Mutating an antibody Fv against a Nocardia recombinase domain

The target was a resolvase/invertase-type recombinase catalytic domain-containing protein from Nocardia, and the sequence used may be just one domain of it. The site was a mostly helical surface on which acidic and hydrophobic side chains lay close together.

Target sequence: MIYGYARAAHPWDLTVEVVSLRRSGCDHVFHDAYTEDDPREDWAQLIERVQPGDTIRFVEFDRVARDTDEAVFILDGLTELGVQTEFLVHRH

Starting antibody: VH: QVQLVQSGAEVRKPGASTKVSCKASGYAFRFYFIHWVRQAPGQGLEWMGIILPYNGSTTYAQKLQGRVTMTRDTSTSTVYMELSSLRSEDTAVYYCARDKGFGAYPTGEMDYWGQGTLVTVSS VL: QSVLTQPSSVSGTPGQRVTISCSGSSSNIGSNSVNWYQQLPGTAPKLLIYGNSIRPSGVPDRFSGSKSGTSASLAISGLQSEDEADYYCAAYDSSLNAGVFGGGTKLTVL

Predicted structure:
């Protein structure tokens, strides 16, 4: 399975990201908005669904988390789950 | 299947220490916070603290600061809660519970609980 | 006393709808999601509601949660005898940097 995950502060940006991920061939796209509460409801559901060999696709690296330390933590955890990560936009 | 299995009941004298274990299975142990919550007989739930097994990071309830220590052993997927200088009011069932959040910040949502460990402090 | 305030008891008869209130402050319920736990006699608590209103898999849809301002409510419709338990609300409190619980509500099914 190839899952997309989108996260944005504004609904319009979120829609653009979801469309981009669907066009890239994701089987399903999960999405959360940045809010003050920030429950990350779709993220939690995505993590419950993934299996070894699945892929999570993001638009770019900073959609993984709000800060670099959390992003590294999350990517390390996905590696331990056997889940691959991909980005639509590469910086390197 | 996610499971949290705790060590057995204990009886301790005032002034002693107790160390309760919580062995996790069925999930990526290092990447989910573990809470400790206690319940005195006939009383409500009291939050004691939280540990992130990834790096051993902890936060403790202010009233327990200085008496509680939470640790983990990633090779056995086990967390420990040690409470020192025991008093009779520390008599309680002690629970470990997994925070459901996969991330470096806890959600406070405890989705799986251990069976509980009764610690009795009697003179 | 508990940081979150709940009634000590609530009762109802089978088939009725009951509500359990939970009152907090801007540092907990006002800024953060509310969770609810069910504790059957002699057992560990079980997550019943998270994110204010979301049911985990396996929780019947007759349980519902809501939040308004600094207060939250758990509603149980179609009350059944197996619903007799203690119920706790919980939230993160940013001023204490800690999880906080309500004092618990004993639900009696008459």
């Amino acid at each position: 399975m190839i899952y997309g995950y989108a996260r944005a502060a504004h609904p319009w940006d979120l829609t653009v990201e979801v469309v981009s991920l669907r066009r890239s061939g994701c089987d399903h796209v999960f999405h959360d908005a940045y809010t003050e509460d920030d429950p990350r409801e779709d993220w939690a559901q995505l993590i419950e669904r993934v299996q070894p060999g699945d892929t999570i696709r993001f638009v770019e690296f900073d959609r993984v988390a709000r800060d670099t330390d959390e992003a590294v933590f999350i990517l390390d955890g996905l590696t331990e789950l056997g889940v691959q990560t991909e980005f639509l936009v590469h910086r390197h | 299947q996610v499971q949290l299995v705790q060590s057995g009941a204990e009886v301790r004298k005032p002034g002693a220490s107790t160390k309760v274990s919580c062995k996790a299975s069925g999930y990526a142990f290092r990447f989910y916070f573990i809470h400790w919550v206690r319940q005195a007989p006939g009383q409500g739930l009291e939050w004691m603290g939280i540990i992130l097994p990834y790096n051993g990071s902890t936060t403790y309830a202010q009233k327990l600061q200085g008496r509680v220590t939470m640790t983990r052993d990633t090779s056995t997927s086990t967390v420990y809660m040690e409470l020192s200088s025991l008093r009779s009011e520390d008599t309680a069932v002690y629970y470990c519970a997994r925070d459901k959040g996969f991330g470096a910040y806890p959600t406070g949502e405890m989705d799986y609980w251990g069976q509980g460990t009764l610690v009795t402090v009697s003179s | 006393q508990s940081v979150l305030t709940q009634p000590s008891s609530v009762s109802g008869t089978p088939g009725q709808r009951v509500t359990i209130s939970c009152s907090g402050s801007s540092s907990n319920i006002g800024s953060n999601s509310v969770n609810w736990y069910q504790q059957l006699p002699g057992t560990a608590p079980k997550l019943l509601i998270y994110g204010n209103s979301i049911r985990p898999s396996g929780v019947p849809d007759r349980f519902s949660g809501s939040k308004s301002g600094t207060s939250a409510s758990l509603a149980i419709s179609g009350l059944q005898s197996e619903d007799e338990a203690d119920y706790y609300c919980a939230a993160y409190d940013s001023s204490l940097n800690a999880g906080v619980f309500g004092g618990g509500t004993k639900l009696t099914v008459l």

Binder residues are marked HC for the heavy chain or LC for the light chain, and residues without a prefix belong to the target. Numbering runs sequentially along each chain and follows no antibody scheme. All structures and binding effects described here came from a prediction model, not from laboratory measurements.

In the starting complex, HC F102 of CDR-H3 lay against W43, I47, I74, G77 and L81. HC F31, HC L52, HC Y54 and HC A104 gathered around F73, while salt bridges joined HC R30 to D76 and E80, HC K100 to E48, and LC K67 to D37. This design was the initial lead, and each step was made from and compared with the current lead.

Step 1 introduced HC R30E + HC F102Q, in CDR-H1 and CDR-H3, and computed binding went down sharply. The arginine had paired with D76 and E80, and the phenylalanine had covered a hydrophobic patch, with its backbone hydrogen-bonded to W43. The variant could not be placed reliably. Both charge repulsion and the loss of a nonpolar ring were plausible causes, but the pair could not separate them.

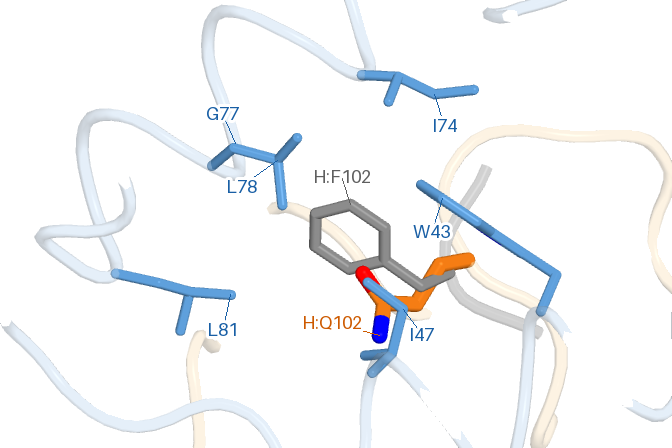
HC F102Q, overlaid on the earlier pose near W43, I47, I74 and L81, with the old side chain gray, the new one orange and target residues blue. Throughout, dashed lines are the polar contacts of just the one model drawn; a bond that most other predictions lack is treated as absent in the text.

Step 2 tried LC Y50W, a framework mutation, which was predicted to be helpful. The tyrosine had made no lasting contact, whereas the tryptophan rested against P39, E41 and A44. Its larger ring probably reached surface that tyrosine could not. The gain came even though HC R30 lost its salt bridge to D76 and HC F102 lost its contacts with W43. This variant became the current lead.

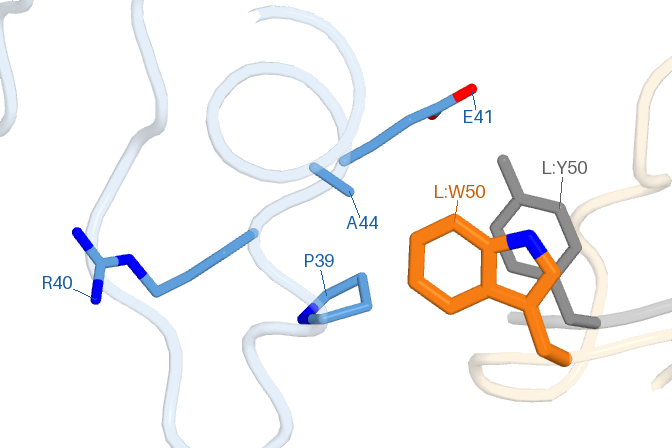
LC Y50W with target residues P39, R40, E41 and A44.

With HC R30Q + HC Y54W in step 3, the antibody was less likely to bind, by the model. Glutamine only grazed E80, where arginine had formed a salt bridge. In CDR-H2, tryptophan kept the tyrosine's contact with F73 but not its hydrogen bond to D76. Each mutation gave up a polar link to an acidic residue, so either could have contributed, and the lead was retained.

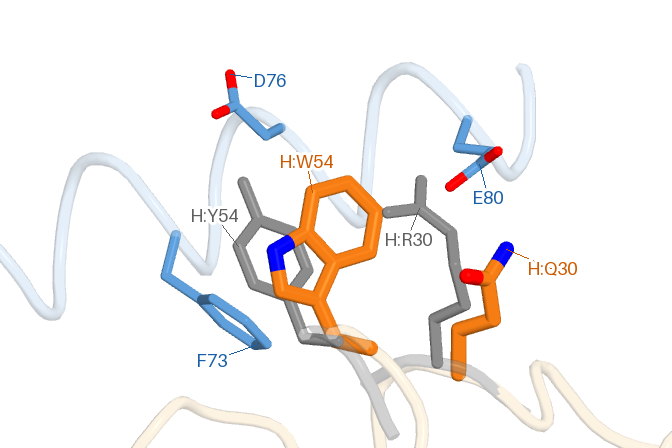
HC Y54W + HC R30Q with target residues F73, D76 and E80.

Step 4 made HC F102N alone, and it was predicted to be very harmful. In the current lead, the phenylalanine touched I47, I74, G77, L78 and L81. With asparagine, the model found no dependable binding position. A short amide presumably could not replace that hydrophobic contact in this version of the antibody.

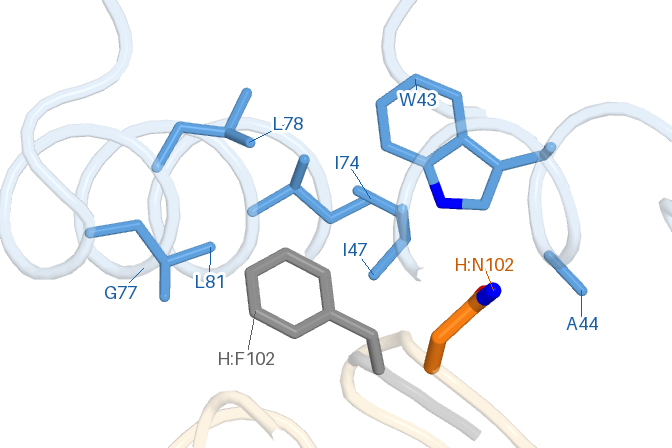
HC F102N with target residues including W43, I47, I74 and L81.

In step 5, HC F102L sent computed binding steeply down. Leucine is hydrophobic too, yet the placement of the antibody again became uncertain. This suggested that nonpolar character alone was insufficient, and that this lead relied on the size or flat shape of the ring against the patch around I47 and L81.

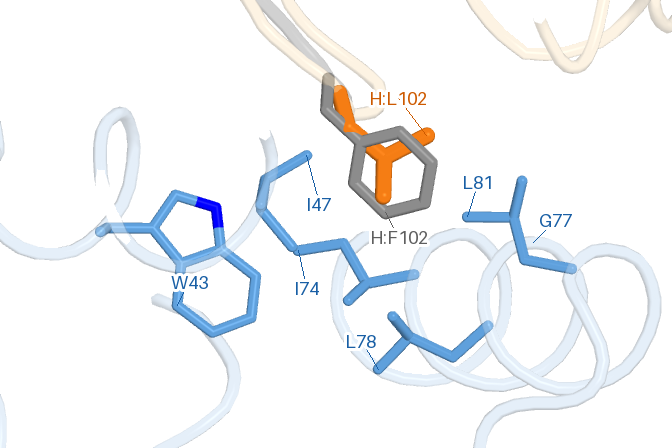
HC F102L with target residues including I47, I74, L78 and L81.

Step 6 paired HC F31N + HC A104Y, leaving a design far less likely to bind, by the model. HC F31 in CDR-H1 had stretched along F73, D76, G77 and E80, and HC A104 in CDR-H3 had touched F73. No trustworthy complex emerged. Removing a ring from one side of F73 and adding bulk on another could each have spoiled the fit.

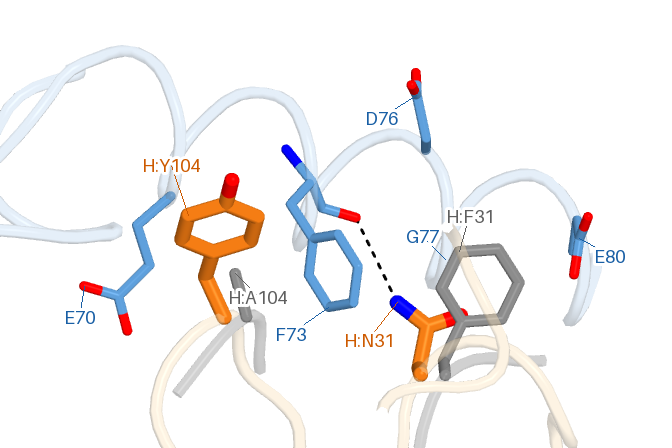
HC F31N + HC A104Y with target residues E70, F73, D76, G77 and E80.

Step 7 changed two CDR-H3 neighbors, HC G101Y + HC F102N, and computed binding fell a long way. The glycine had had no stable contact, and the variant's position was too uncertain to show any for the tyrosine. In this background, a ring next door did not compensate for removing HC F102 from the hydrophobic patch.

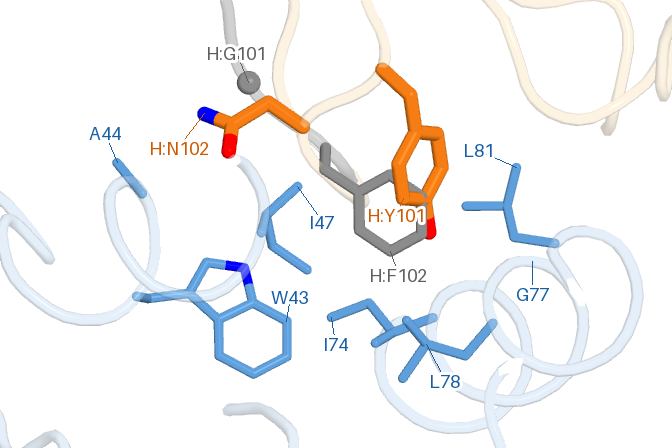
HC F102N + HC G101Y with target residues including W43, I47, I74 and L81.

Step 8 combined HC F31Y + HC F102N + LC S57N, a set predicted to be strongly harmful. It added a hydroxyl to the ring beside D76 and E80 and replaced a CDR-L2 serine that had no regular target contact. Again the antibody had no well-defined position. Since HC F102N alone had done the same, little could be learned about its companions. The lead was still the design from step 2.

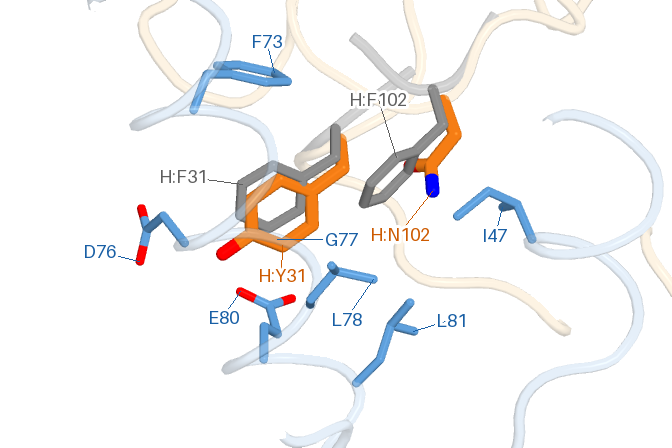
HC F102N + HC F31Y, overlaid on the earlier pose, with target residues including I47, F73, D76 and E80.

For HC A104P + LC S57N in step 9, computed binding went up. Alanine had touched only F73, while proline reached E70 as well. Proline offers a compact nonpolar ring and restricts the backbone, which may have steadied CDR-H3. LC N57, like the serine before it, made no persistent contact. The contacts therefore pointed toward the proline, although it was not tested alone. Both mutations were carried into the new lead.

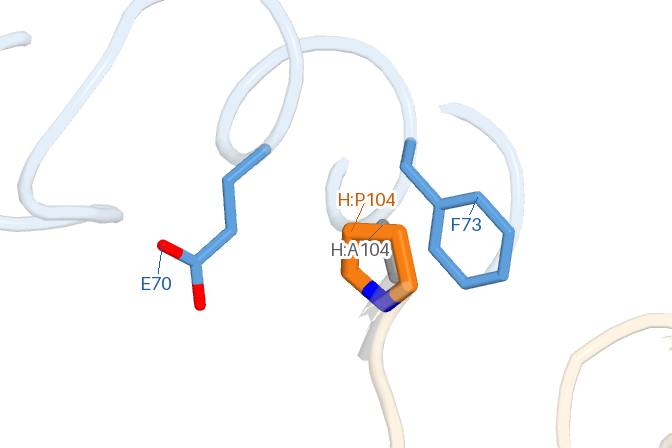
HC A104P with target residues E70 and F73.

Step 10 brought together HC F31Y + HC G101Y + HC F102N, and the result was more likely to bind, by the model. HC Y31 kept the phenylalanine's contacts along F73, D76, G77 and E80. HC Y101 formed a hydrogen bond to E70, where glycine had offered nothing. HC N102 gave up most of the hydrophobic patch, but stayed against I47 and hydrogen-bonded to W43.

The changes spread further. Hydrogen bonds appeared between HC Y112 and E48 and between LC N57 and Q45, while HC A28 lost contact with L81, and HC Y54 and HC Y105 lost their hydrogen bonds to D76 and D67. HC F102N had accompanied large predicted losses in steps 4, 7 and 8, but here it had both new tyrosines and HC P104 around it. The combination seemed to support a different arrangement of contacts, for which no single mutation could take credit. It became the current lead with all three mutations.

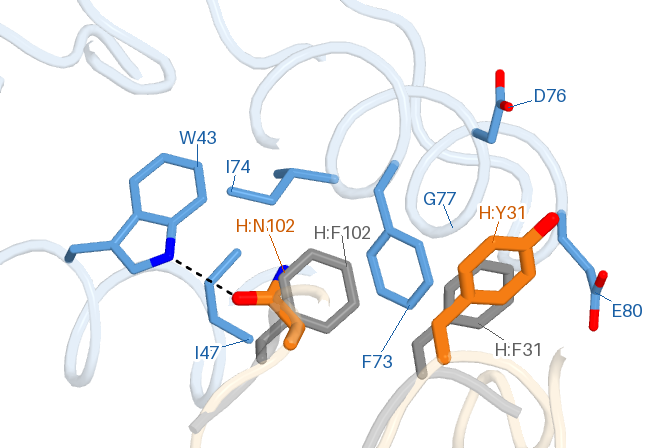
HC F102N + HC F31Y with target residues including W43, I47, F73, D76 and E80.

Step 11 placed HC N102K + HC G103D + HC Y105R in CDR-H3 and was predicted to be severely harmful. The asparagine had engaged W43 and I47, the glycine had skimmed F73 and I74, and the tyrosine had lain against E70 and hydrogen-bonded to it. The model could not settle on a complex. Charges beside hydrophobic residues are costly to bury, and losing glycine may also have strained the loop.

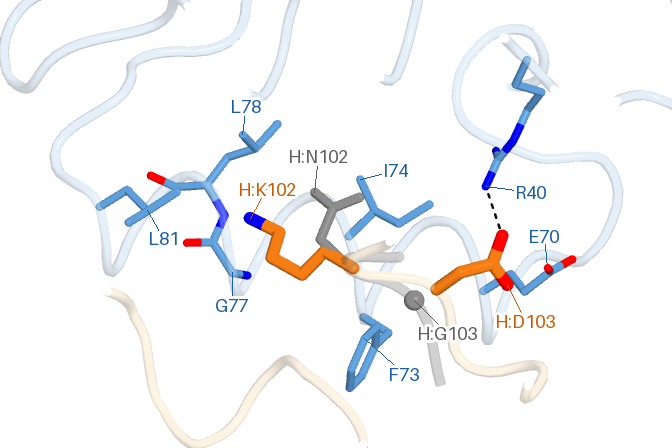
HC N102K + HC G103D with target residues including E70, F73, I74 and L81.

After HC N102I + HC Y105S + LC N57S in step 12, computed binding went down. Isoleucine touched I47 and G77 but could not keep the hydrogen bond to W43. The two serines lost the hydrogen bonds to E70 and Q45, respectively. HC Y101 gained some packing against E70, apparently too little to offset these losses, whose individual weights were unknown.

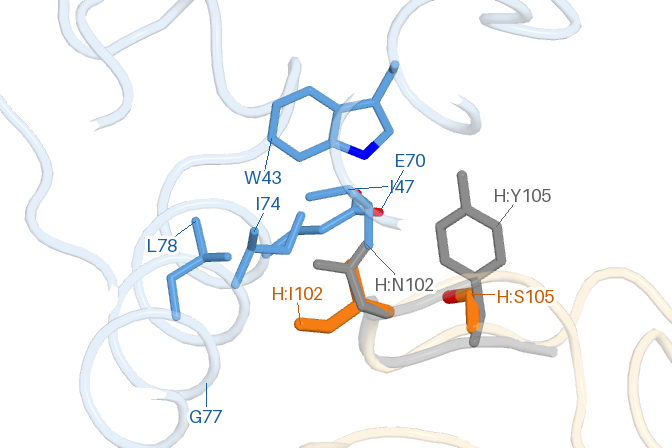
HC N102I + HC Y105S with target residues including W43, I47, E70 and G77.

Step 13 tested HC Y101D + HC N102F, which made binding less likely, by the model. Phenylalanine regained its hydrophobic patch, HC A28 returned to L81, and HC Y31 gained hydrogen bonds to D76 and E80. However, aspartate put a negative charge near E70 in place of a hydrogen bond, and the bonds to W43, E48 and Q45 disappeared. Repulsion was a reasonable suspect, so this step did not show that phenylalanine itself was unsuitable.

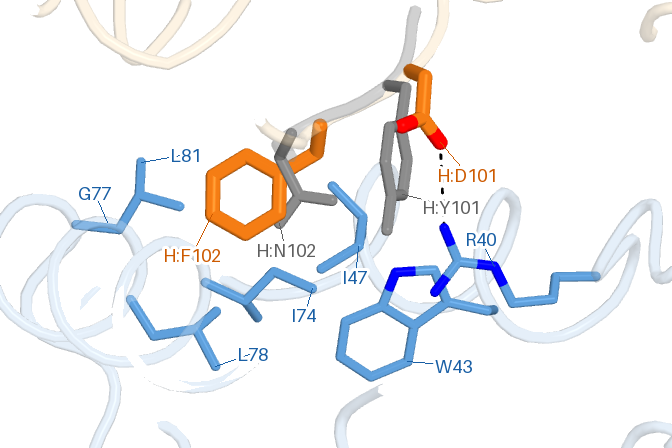
HC N102F + HC Y101D with target residues including W43, I47, I74 and L81.

HC Y32K, the CDR-H1 mutation in step 14, was predicted to be harmful. The tyrosine had only brushed I47, and lysine found no steady partner, so direct contacts explained little. The hydrogen bonds from HC Y112 to E48 and from LC N57 to Q45 were also lost, suggesting that the ring had helped to position other parts of the interface.

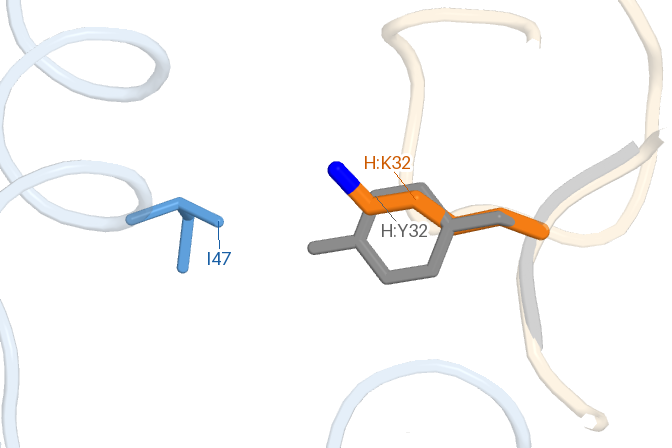
HC Y32K with target residue I47.

Step 15 made HC Y105N, which was predicted to be harmless, leaving computed binding about level. Tyrosine had both packed against E70 and hydrogen-bonded to it, while asparagine hardly reached it. That contact appeared dispensable, perhaps because HC Y101 and HC P104 also met E70. With no gain, the lead kept its tyrosine.

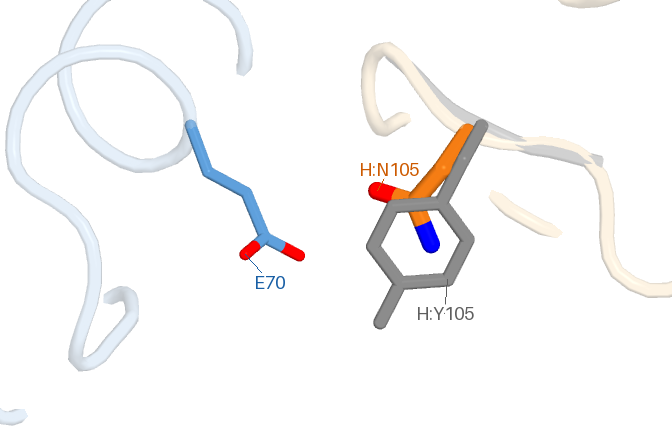
HC Y105N with target residue E70.

In step 16, HC N102W + LC N57Q drove computed binding far down. Tryptophan spread over I47, F73, G77, L78 and L81 but lost the hydrogen bond to W43. Glutamine, one carbon longer than asparagine, no longer held Q45, and HC Y112 let go of E48. The bulky ring may have disturbed the fit, although the light-chain mutation could have shared the blame.

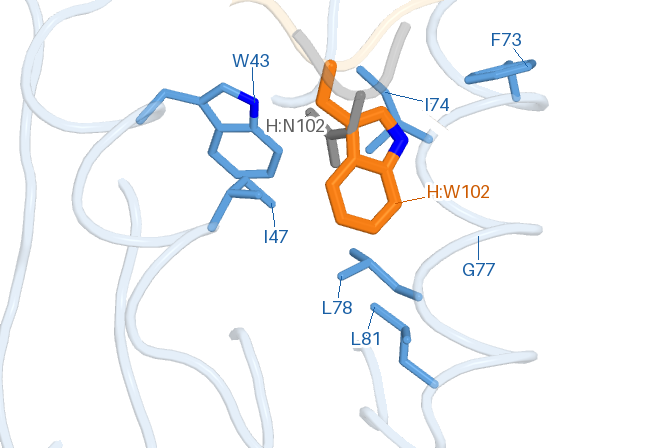
HC N102W with target residues including W43, I47, F73, L78 and L81.

Step 17 altered CDR-H1 with HC R30M + HC Y31N, and the model rated the design much less likely to bind. Methionine still touched E80 but had no charge for a salt bridge. Asparagine hydrogen-bonded to the backbone of F73 and contacted F73 and G77, without the tyrosine's reach to D76 and E80. The new bond seemed a poor exchange for a charge pair and a broad aromatic surface.

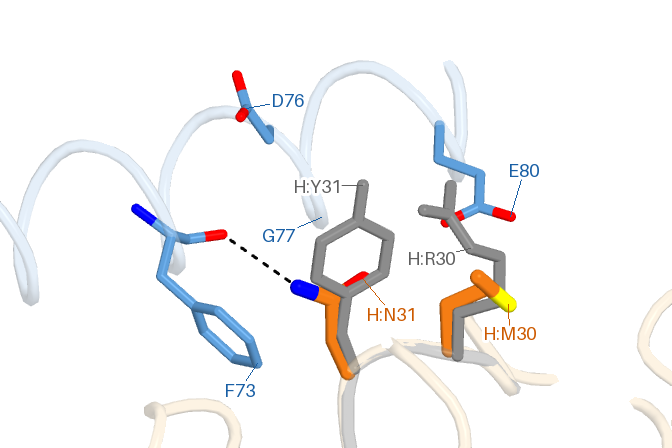
HC Y31N + HC R30M with target residues F73, D76, G77 and E80.

Step 18 applied HC R30S + HC L52D, and the pair was predicted to be highly harmful. Serine removed the charge that had paired with E80, and aspartate replaced a CDR-H2 leucine resting on F73. The model gave no credible placement. An acid would be a poor partner for that ring on an already acidic surface, though its effect was not isolated.

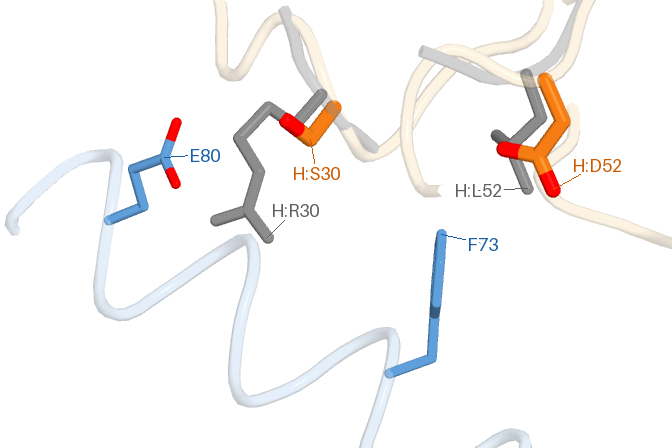
HC L52D + HC R30S, overlaid on the earlier pose, with target residues F73 and E80.

The best design overall was the lead from step 10, carrying HC F31Y + HC G101Y + HC F102N + HC A104P + LC Y50W + LC S57N. Its computed binding was far above that of the starting antibody, and its interface was predicted with confidence.

Final antibody: VH: QVQLVQSGAEVRKPGASTKVSCKASGYAFRYYFIHWVRQAPGQGLEWMGIILPYNGSTTYAQKLQGRVTMTRDTSTSTVYMELSSLRSEDTAVYYCARDKYNGPYPTGEMDYWGQGTLVTVSS VL: QSVLTQPSSVSGTPGQRVTISCSGSSSNIGSNSVNWYQQLPGTAPKLLIWGNSIRPNGVPDRFSGSKSGTSASLAISGLQSEDEADYYCAAYDSSLNAGVFGGGTKLTVL

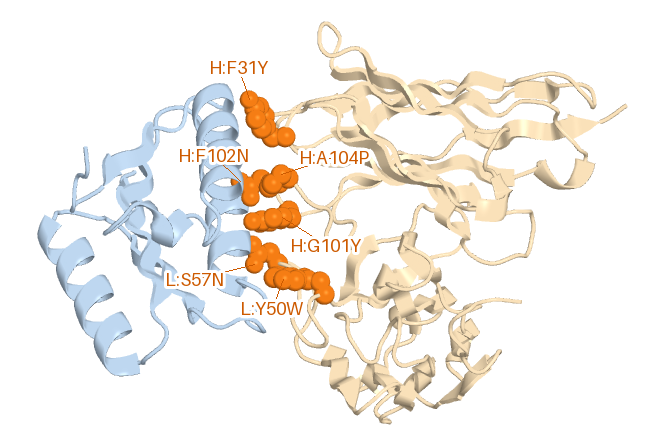
The whole final complex, with the target pale blue, the binder pale orange and side chains that differ from the start shown as orange spheres.

Taken together, the predictions favored nonpolar cover around F73, supplied by an aromatic ring at HC 31, leucine at HC 52, tyrosine at HC 54 and a compact proline at HC 104. They also favored tryptophan at LC 50, which lay against P39, E41 and A44 alongside LC I54. For the acidic residues, they favored arginine at HC 30 facing E80 and tyrosine hydroxyls at HC 101 and HC 112 for E70 and E48, with LC N57 bonding to nearby Q45. Every variant that replaced HC R30 had lower computed binding, though each carried another mutation too.

The preference at HC 102 depended on its surroundings. The early lead needed phenylalanine on the hydrophobic patch, whereas asparagine, bonded to W43, was favored only together with HC Y31, HC Y101 and the mutations already in place. HC 105 tolerated a smaller polar residue, while HC Y32 mattered despite its faint contact. The predictions argued against acids near E70, E80 or F73, charges beside the hydrophobic patch, and replacing the rings at HC 31 and HC 32 with nonaromatic polar side chains.